Tuning an antibody Fv against a hydrogenase formation chaperone

The starting design was an antibody Fv modelled against a HypC/HybG/HupF family hydrogenase formation chaperone from the TACK group. Its VH domain lay across the target's helices and adjoining strands, while VL rested on the strands. All structures and effects on binding were estimated by computer, not measured.

Target sequence: MCWGVPGKVVKVEGYSAIVDFGGGSKREVLLVVDDVKEGDFVVVHAGAAIEKIGRDELEELMGYYVEMADDPETKERIKEVMKEWLER

Starting design: VH: QVQLQETGGGLVQPGGSMKISCVTSGFFHRFPGVSWVRQSPGKGLEWVAEIDFFLIMETTYYAPSVKGRFTVSRDDSQNMVYLQMNNLRAEDTGIYYCAQGGGGEYAFDYWGQGTTVTVSS VL: DIVLTQTPLTLPVSPGQRATISCRASQSLSDISSSSLNWYQQKPGQPPKLLVHAGSKLASGVPARFSGSGSGTDFTLTIHPVEPEDFATYYCQQSWYTPYTFGGGTKLEIK

Predicted complex (target, then binder):
Amino acid sequence: MCWGVPGKVVKVEGYSAIVDFGGGSKREVLLVVDDVKEGDFVVVHAGAAIEKIGRDELEELMGYYVEMADDPETKERIKEVMKEWLER
Amino acid sequence: QVQLQETGGGLVQPGGSMKISCVTSGFFHRFPGVSWVRQSPGKGLEWVAEIDFFLIMETTYYAPSVKGRFTVSRDDSQNMVYLQMNNLRAEDTGIYYCAQGGGGEYAFDYWGQGTTVTVSS
Amino acid sequence: DIVLTQTPLTLPVSPGQRATISCRASQSLSDISSSSLNWYQQKPGQPPKLLVHAGSKLASGVPARFSGSGSGTDFTLTIHPVEPEDFATYYCQQSWYTPYTFGGGTKLEIK
Repeated sequence: MCWGVPGKVVKVEGYSAIVDFGGGSKREVLLVVDDVKEGDFVVVHAGAAIEKIGRDELEELMGYYVEMADDPETKERIKEVMKEWLER
Repeated sequence: QVQLQETGGGLVQPGGSMKISCVTSGFFHRFPGVSWVRQSPGKGLEWVAEIDFFLIMETTYYAPSVKGRFTVSRDDSQNMVYLQMNNLRAEDTGIYYCAQGGGGEYAFDYWGQGTTVTVSS
Repeated sequence: DIVLTQTPLTLPVSPGQRATISCRASQSLSDISSSSLNWYQQKPGQPPKLLVHAGSKLASGVPARFSGSGSGTDFTLTIHPVEPEDFATYYCQQSWYTPYTFGGGTKLEIK
């Protein structure tokens, strides 16, 4: 079963948020977790933010995706996105 | 150096189909994604579609005006991005550019020269 | 969809003068750290060329006489001094979320 995909919350708008998935696009997702704020990291599954995660959990999850990637370009992109998110 | 070149435009009847291509050269990256942007005298510049990668998964996005009619795809082995356009309408007429952004800033740094699609009314 | 309204539609200026182009968004394009608003220049027969991204950051190789400013819903591209090669059409574009949208353009013309 695929893990949920991490994203960085750009803005919260009622029951939804605009989430940056690190690929040039932001998307609106439904919030099914409480107390989500701008700058938080969330795990998104099926168009919904299902979990709020901390910086250590983000690094672990992104590290797993680096290991799963088949090619050097994708690995480097994931590392670049993680660096940007953790450095702001 | 990234270079983008569109091909495949031409004249098509309303309701018809057409496939246009974006050939990249130089250092091809999956990231940032590649978008199709079209331009017409009546509507100016309009973002149409994007193909990108979200971590390890290929993702596609469409403007509402083309969703369900257009399909963007890529072939990394040939450094190609495609736009399949079905059920074409007069308002789809324009110059179609492929464009690729630089880094995580979501701006289009690299543009092709464009290919013209004309849907005759 | 986010609507971008540019003013003026046409801006006559003489070389050496200051040109100011406005872009107004139908909703905020800014978070705490940056704005998702870009500016492009386009000359006849050419694709658009990126000038400014993230509201105010100059793209590589763009002369310092170009500057972007503003936040929230109100953004400005300024050219000072205007040079002969700057006569072109200028577009703003939002990258806040899809569909990405462009302003209607401002044609900078020689006065």

Numbering is sequential along each chain. Antibody residues are marked VH or VL, and unmarked residues belong to the target.

In CDR-H2, VH Phe54, VH Leu55 and VH Ile56 covered a hydrophobic patch that included target Val5, Pro6, Phe21, Met62, Tyr65 and Ile78. In CDR-H1, VH Arg30 paired with Asp71, and VH Phe31 lay against Glu73, Thr74 and Arg77. On the strands, VL Asp31 and VL Trp96 touched Val10, while VL Tyr97 met Ile18 and Lys26. Each round began from the best design so far, called the parent sequence, and only changes that improved on it were carried forward.

In round 1, VH Arg30→Pro was predicted to destabilize the complex. Besides its salt bridge to Asp71, the arginine had made a hydrogen bond to Thr74 and a backbone hydrogen bond to Glu73. The variant could not be placed reliably on the target. Proline lacks both a charge and a backbone NH, and it restricts loop shape, any of which could explain the loss.

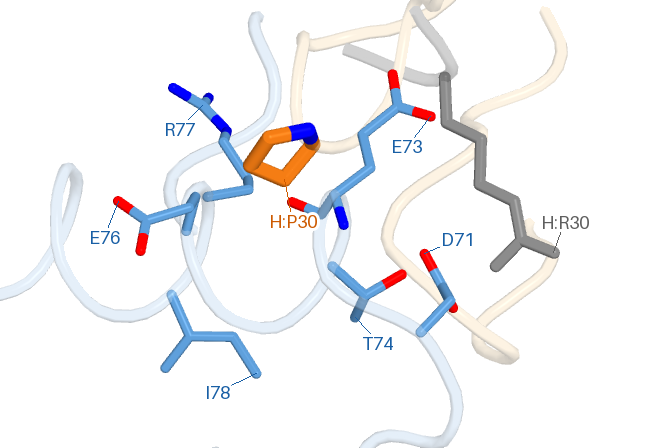
VH Arg30→Pro overlaid on the parent pose near target Asp71, Glu73 and Thr74, with the old side chain gray, the new one orange and target residues blue. The close-ups each come from a single predicted structure, whose polar contacts are dashed; the text counts only contacts that most of the models share.

Round 2 combined VH Glu50→Thr/VL Asp31→Lys, and the variant was predicted to bind worse. VH Glu50 had grazed Arg27, and VL Asp31 had rested on Val10; no dependable pose emerged for their replacements. Removing two acids and adding a base may have been a poor match for strands bearing Lys11, Lys26 and Arg27.

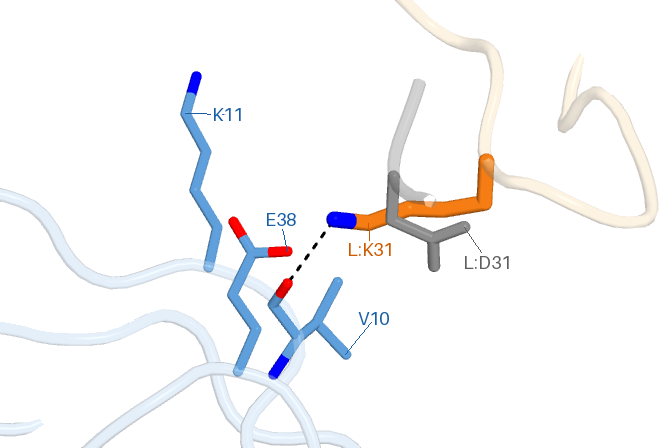
VL Asp31→Lys beside target Val10, Lys11 and Glu38.

VH Arg30→Lys/VH Leu55→Ile, in round 3, left predicted binding essentially unchanged. Lysine kept the salt bridge and hydrogen bonds of the arginine, though not its packing against Glu73. Isoleucine, like leucine, met Pro6, Met62, Tyr65 and Ile78. Both sites seemed to accept a close chemical relative, but the parent sequence stood.

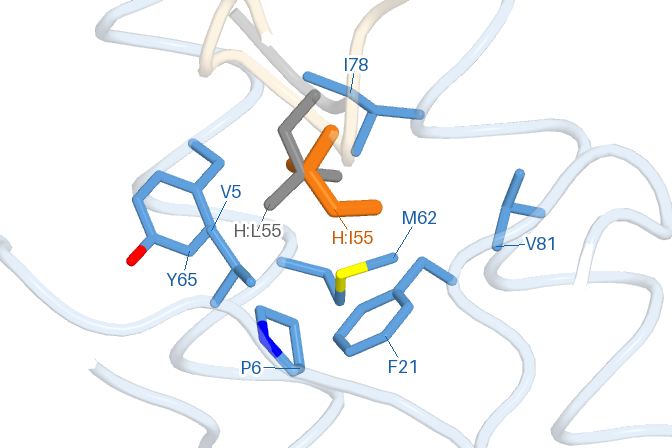
VH Leu55→Ile among target Pro6, Met62, Tyr65 and Ile78.

Round 4 introduced VL Ser30→Asp/VL Ser34→Glu/VL Trp96→Leu, which together were predicted to stabilize the complex. Neither serine had held a steady contact. VL Asp30 now made a backbone hydrogen bond to Lys11, VL Glu34 remained unpaired, and VL Leu96 gave up the tryptophan's packing on Val10, only brushing Lys11, Ile18 and Lys26. Elsewhere, VH Phe28 met Glu73, VH Phe54 met Ser25, and VH Gly104 bonded to Gly24 through their backbones. Extra negative charge near the target lysines may have helped, although no change was tested alone. All three entered the parent sequence.

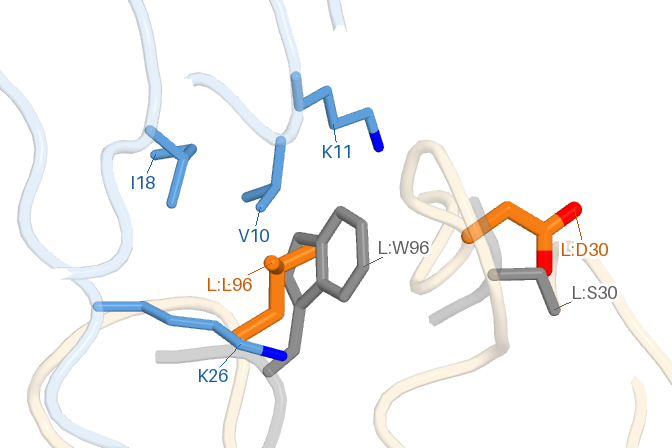
VL Trp96→Leu and VL Ser30→Asp near target Val10, Lys11, Ile18 and Lys26.

With VL Leu96→Phe/VL Thr98→Ile in round 5, the Fv was predicted to bind worse. The phenylalanine packed against Lys26, and isoleucine lay on Arg27 as threonine had. VH His29 gained a hydrogen bond to Glu73, but VL Ser28 and VL Asp30 lost their backbone bonds to Lys11, and VH Phe54 left Ser25. The added bulk may have shifted CDR-L1 away from its strand.

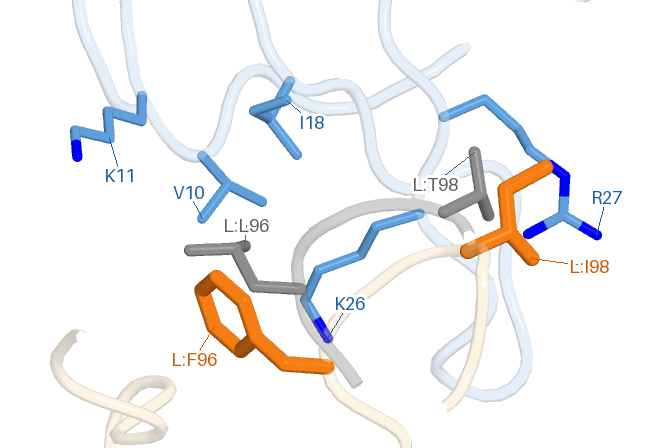
VL Leu96→Phe and VL Thr98→Ile near target Lys11, Ile18, Lys26 and Arg27.

Round 6, VH Phe28→Tyr/VH Phe54→Ile/VL Ser36→Asp, made little difference to predicted stability. VH Tyr28 lost contact with Glu73, and VH Ile54 kept Phe21 but not Ser25 or Arg27. VL Asp36 turned a hydrogen bond with Lys26 into a salt bridge. Hydrogen bonds appeared elsewhere, including one from VH Tyr61 to Arg27, while VL Ile32 lost its backbone pairing with Val10. Gains and losses may have cancelled, and the changes were not kept.

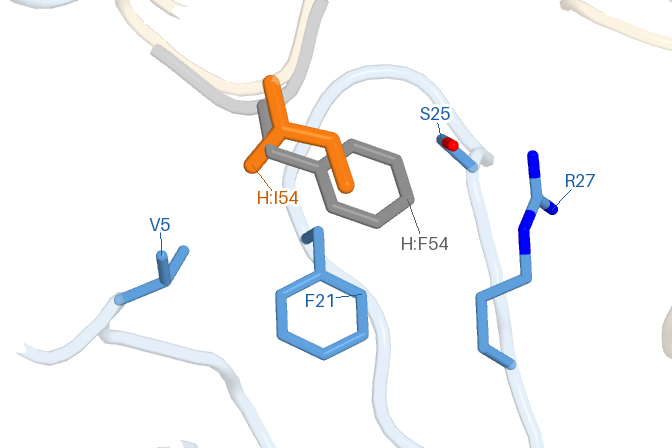
VH Phe54→Ile beside target Val5, Phe21, Ser25 and Arg27.

In round 7, VH Leu55→Trp/VL Asp31→Phe was predicted to destabilize the complex severely. The leucine had fitted into the hydrophobic patch, and the aspartate by now had a salt bridge with Lys26. The variant found no convincing placement. Tryptophan may have been too large for the patch, and phenylalanine could not replace an ion pair, but these effects were not separated.

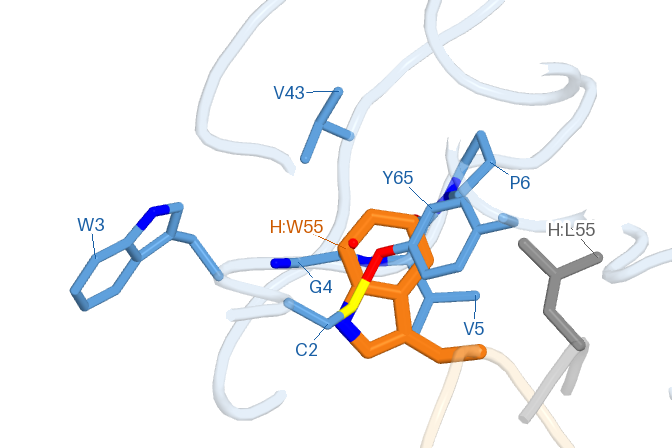
VH Leu55→Trp overlaid on the parent pose near target Trp3, Val5, Pro6 and Tyr65.

The round 8 variant, VH Arg30→Pro/VH Phe54→Ile/VH Asp109→Glu, was predicted to bind much worse. In the parent sequence, VH Arg30 bridged Asp70 and Asp71, VH Phe54 touched Phe21, Ser25 and Arg27, and VH Asp109 had no lasting partner. The new contacts were too uncertain to read. Proline was the likeliest cause, having been unfavorable alone in round 1.

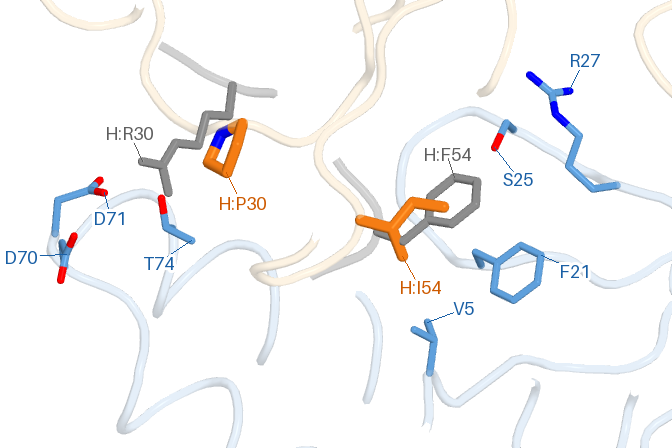
VH Phe54→Ile and VH Arg30→Pro with target Phe21, Arg27, Asp70 and Asp71.

Round 9 made a single change, VL Ser33→Asp, which was predicted to stabilize the complex. Where serine had made no steady contact, aspartate formed a salt bridge with Lys8, apparently outweighing the like charge of nearby Asp20. VH Leu55 also reached Val5, while the contacts of VH Phe54 with Ser25 and VH Gly104 with Gly24 lapsed. The change joined the parent sequence.

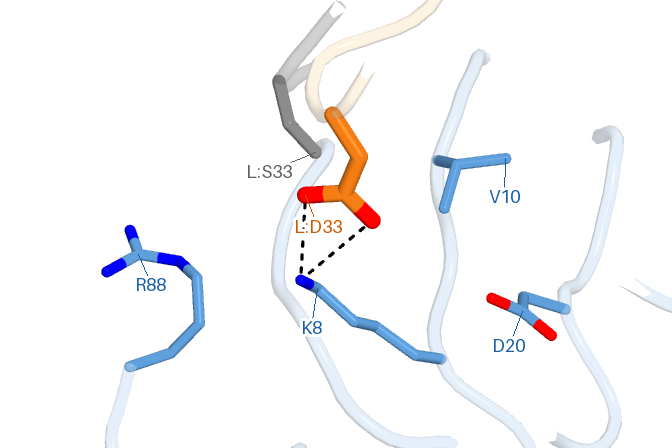
VL Ser33→Asp among target Lys8, Val10, Asp20 and Arg88.

For VH Leu55→Ala/VH Gly103→Asn/VH Gly104→Tyr in round 10, the prediction was far worse binding. The leucine had touched Val5, Pro6, Met62, Tyr65 and Ile78, whereas of the two glycines only VH Gly104 even grazed the target, at Gly23 and Arg77. No trustworthy pose remained. Alanine probably left the patch underfilled, though replacing the glycines could also have distorted CDR-H3.

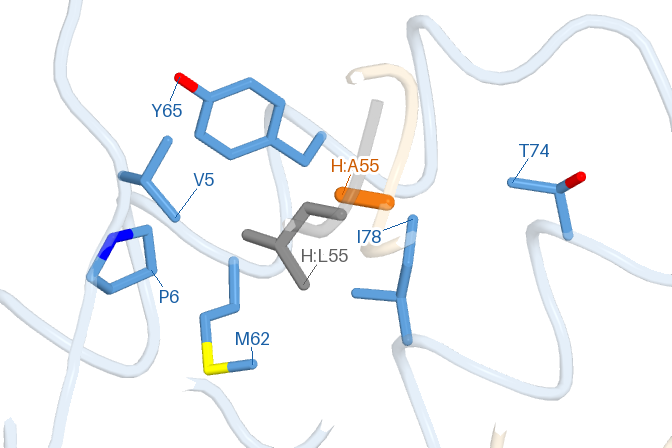
VH Leu55→Ala among target Val5, Pro6, Met62, Tyr65 and Ile78.

Round 11 paired VH Tyr106→Ser/VL Tyr97→Val and was predicted to destabilize the complex greatly. VH Ser106 exchanged packing on Gly24 for a hydrogen bond to its backbone. VL Tyr97 had hydrogen-bonded to Lys11 and Glu13 and packed against Glu13 and Ile18; valine, short and without a hydroxyl, merely skimmed Ile18, Lys26 and Glu28. CDR-L1 also lost backbone bonds to Val10 and Lys11. New contacts, such as a salt bridge from VL Asp33 to Arg88, evidently did not compensate.

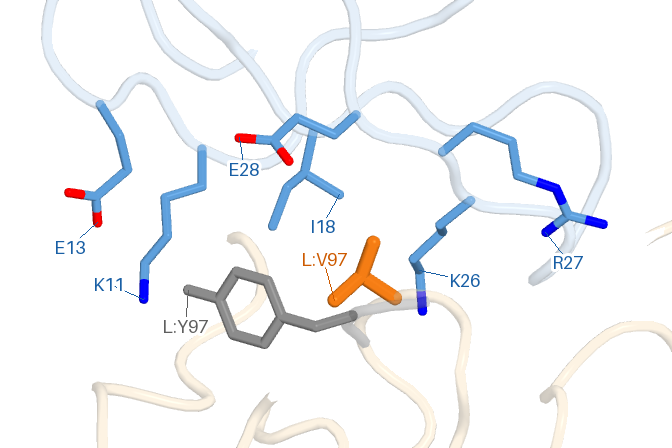
VL Tyr97→Val near target Lys11, Glu13, Ile18 and Lys26.

In round 12, an Fv carrying VH Asp52→Asn/VL Asp31→Leu/VL Ser36→Trp was predicted to bind much worse. VH Asp52 had hydrogen-bonded to Ser25, while VL Asp31 and VL Ser36 had held Lys26 by a salt bridge and a hydrogen bond. The variant's position on the target was unresolved. Replacing those polar partners of the lysine with hydrophobic groups was one plausible cause.

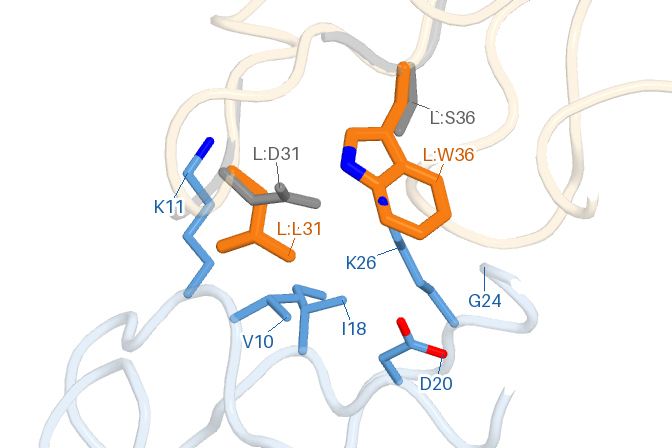
VL Asp31→Leu and VL Ser36→Trp overlaid on the parent pose near target Val10, Asp20 and Lys26.

Round 13 tested VL Ser36→Asp alone, and it was predicted to be strongly destabilizing. The hydrogen bond to Lys26 again became a salt bridge, and VH gained contacts with Gly24, Ser25 and Arg27. However, VL Asp30 and VL Ile32 lost their backbone bonds to Lys11 and Val10, and VH Leu55 left Val5. The same change had been tolerated in round 6, with other changes and before VL Asp33 was present. The loop may now have been too acidic to take another carboxylate without moving.

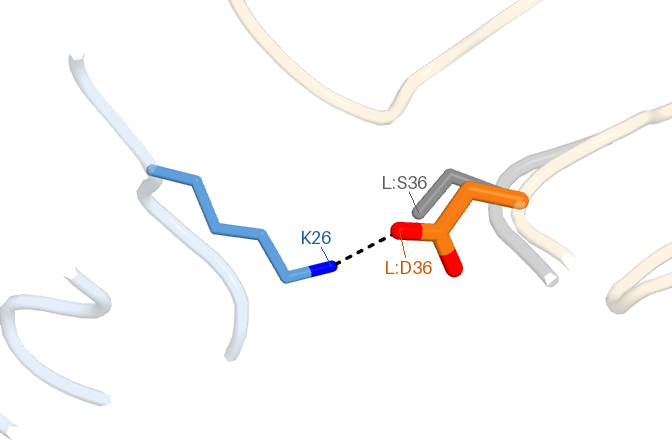
VL Ser36→Asp beside target Lys26.

VH Phe28→Leu/VH Asp52→Glu/VL Tyr97→Lys followed in round 14, with far worse predicted binding. The original residues had, respectively, brushed Glu73, bonded to Ser25, and engaged Lys11, Glu13 and Ile18. Their replacements could not be located with confidence. Losing the tyrosine ring and putting a positive charge near Lys11 may both have contributed.

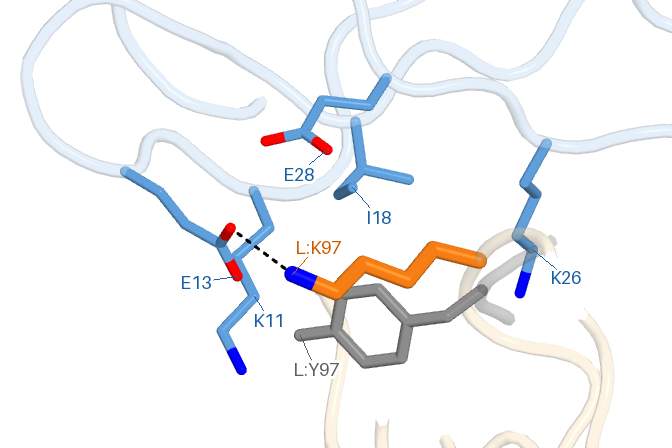
VL Tyr97→Lys near target Lys11, Glu13, Ile18 and Glu28.

In round 15, VH Tyr106→Ser by itself was predicted to be about neutral. Packing on Gly24 again gave way to a hydrogen bond with its backbone, and VH Gly104 regained its own bond to that residue. The change was not kept, but it implicated VL Tyr97→Val in the large loss of round 11.

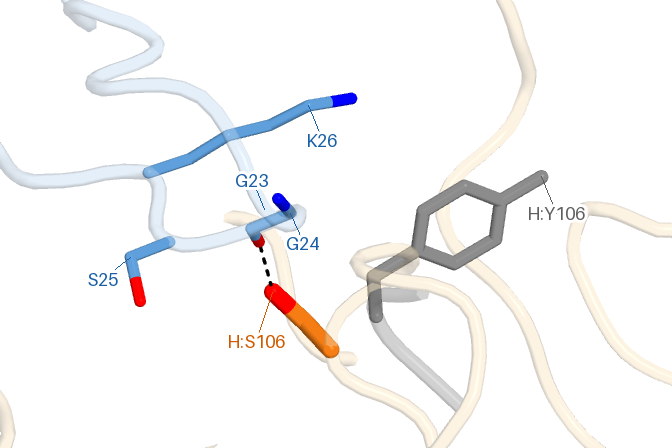
VH Tyr106→Ser beside target Gly23, Gly24 and Ser25.

Round 16 brought together VH Arg30→Lys/VH Phe54→Ile, and the Fv was predicted to bind better. Lysine retained the Asp71 salt bridge and added a backbone hydrogen bond to Glu73. Isoleucine stayed on Val5 and Phe21 but released Arg27. Elsewhere, VH His29 bonded to Glu73, VH Tyr106 packed against Ser25, and VL Asp33 paired with Arg88. The smaller side chains may have let the interface settle, but each had appeared earlier in a neutral combination, and neither could be credited alone. Both were kept.

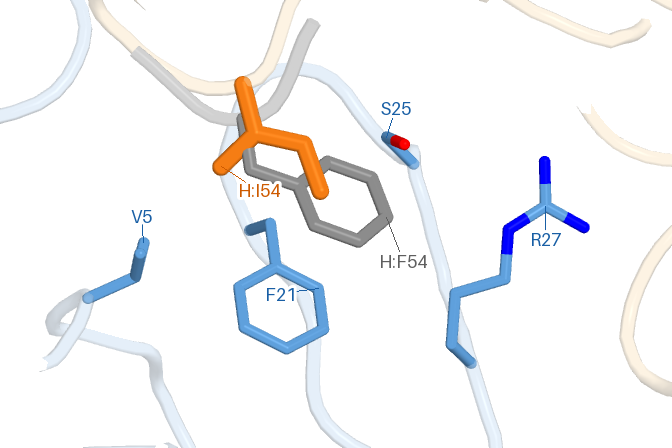
VH Phe54→Ile with target Val5, Phe21, Ser25 and Arg27.

The best design overall thus carried VH Arg30→Lys/VH Phe54→Ile/VL Ser30→Asp/VL Ser33→Asp/VL Ser34→Glu/VL Trp96→Leu. It was predicted to bind far better than the starting design, with a confidently modelled interface.

Final design: VH: QVQLQETGGGLVQPGGSMKISCVTSGFFHKFPGVSWVRQSPGKGLEWVAEIDFILIMETTYYAPSVKGRFTVSRDDSQNMVYLQMNNLRAEDTGIYYCAQGGGGEYAFDYWGQGTTVTVSS VL: DIVLTQTPLTLPVSPGQRATISCRASQSLDDIDESSLNWYQQKPGQPPKLLVHAGSKLASGVPARFSGSGSGTDFTLTIHPVEPEDFATYYCQQSLYTPYTFGGGTKLEIK

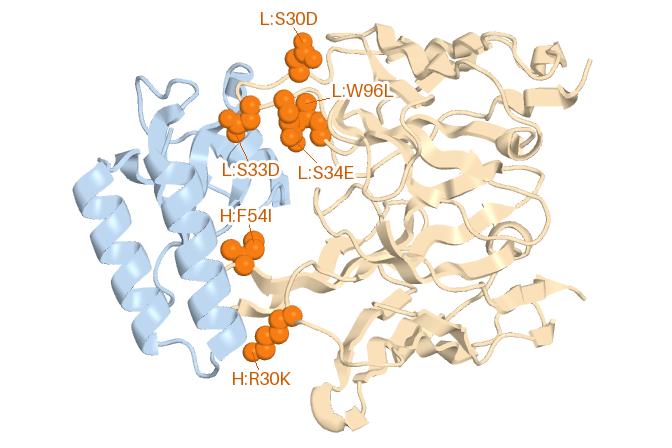
The final complex, with the target pale blue, the Fv pale orange and side chains that differ from the start as orange spheres.

On the VH side, the predictions favored medium-sized aliphatic residues at positions 54 to 56, covering the target patch around Val5, Phe21, Tyr65 and Ile78, and a flexible base at VH position 30 facing Asp71. On the VL side, they favored an acidic CDR-L1, with VL Asp33 reaching Lys8 and Arg88, VL Asp31 and VL Glu34 pairing with Lys26, and a small neutral serine at VL position 36. VL Tyr97 appeared important for combining packing with hydrogen bonds, whereas the ring of VH Tyr106 was dispensable.

The predictions argued against proline at VH position 30 and, from combined changes only, against a much larger or smaller residue at VH position 55 or loss of the acid at VL position 31. They also did not reward an added salt bridge when it came with the loss of the backbone bonds joining CDR-L1 to target Val10 and Lys11.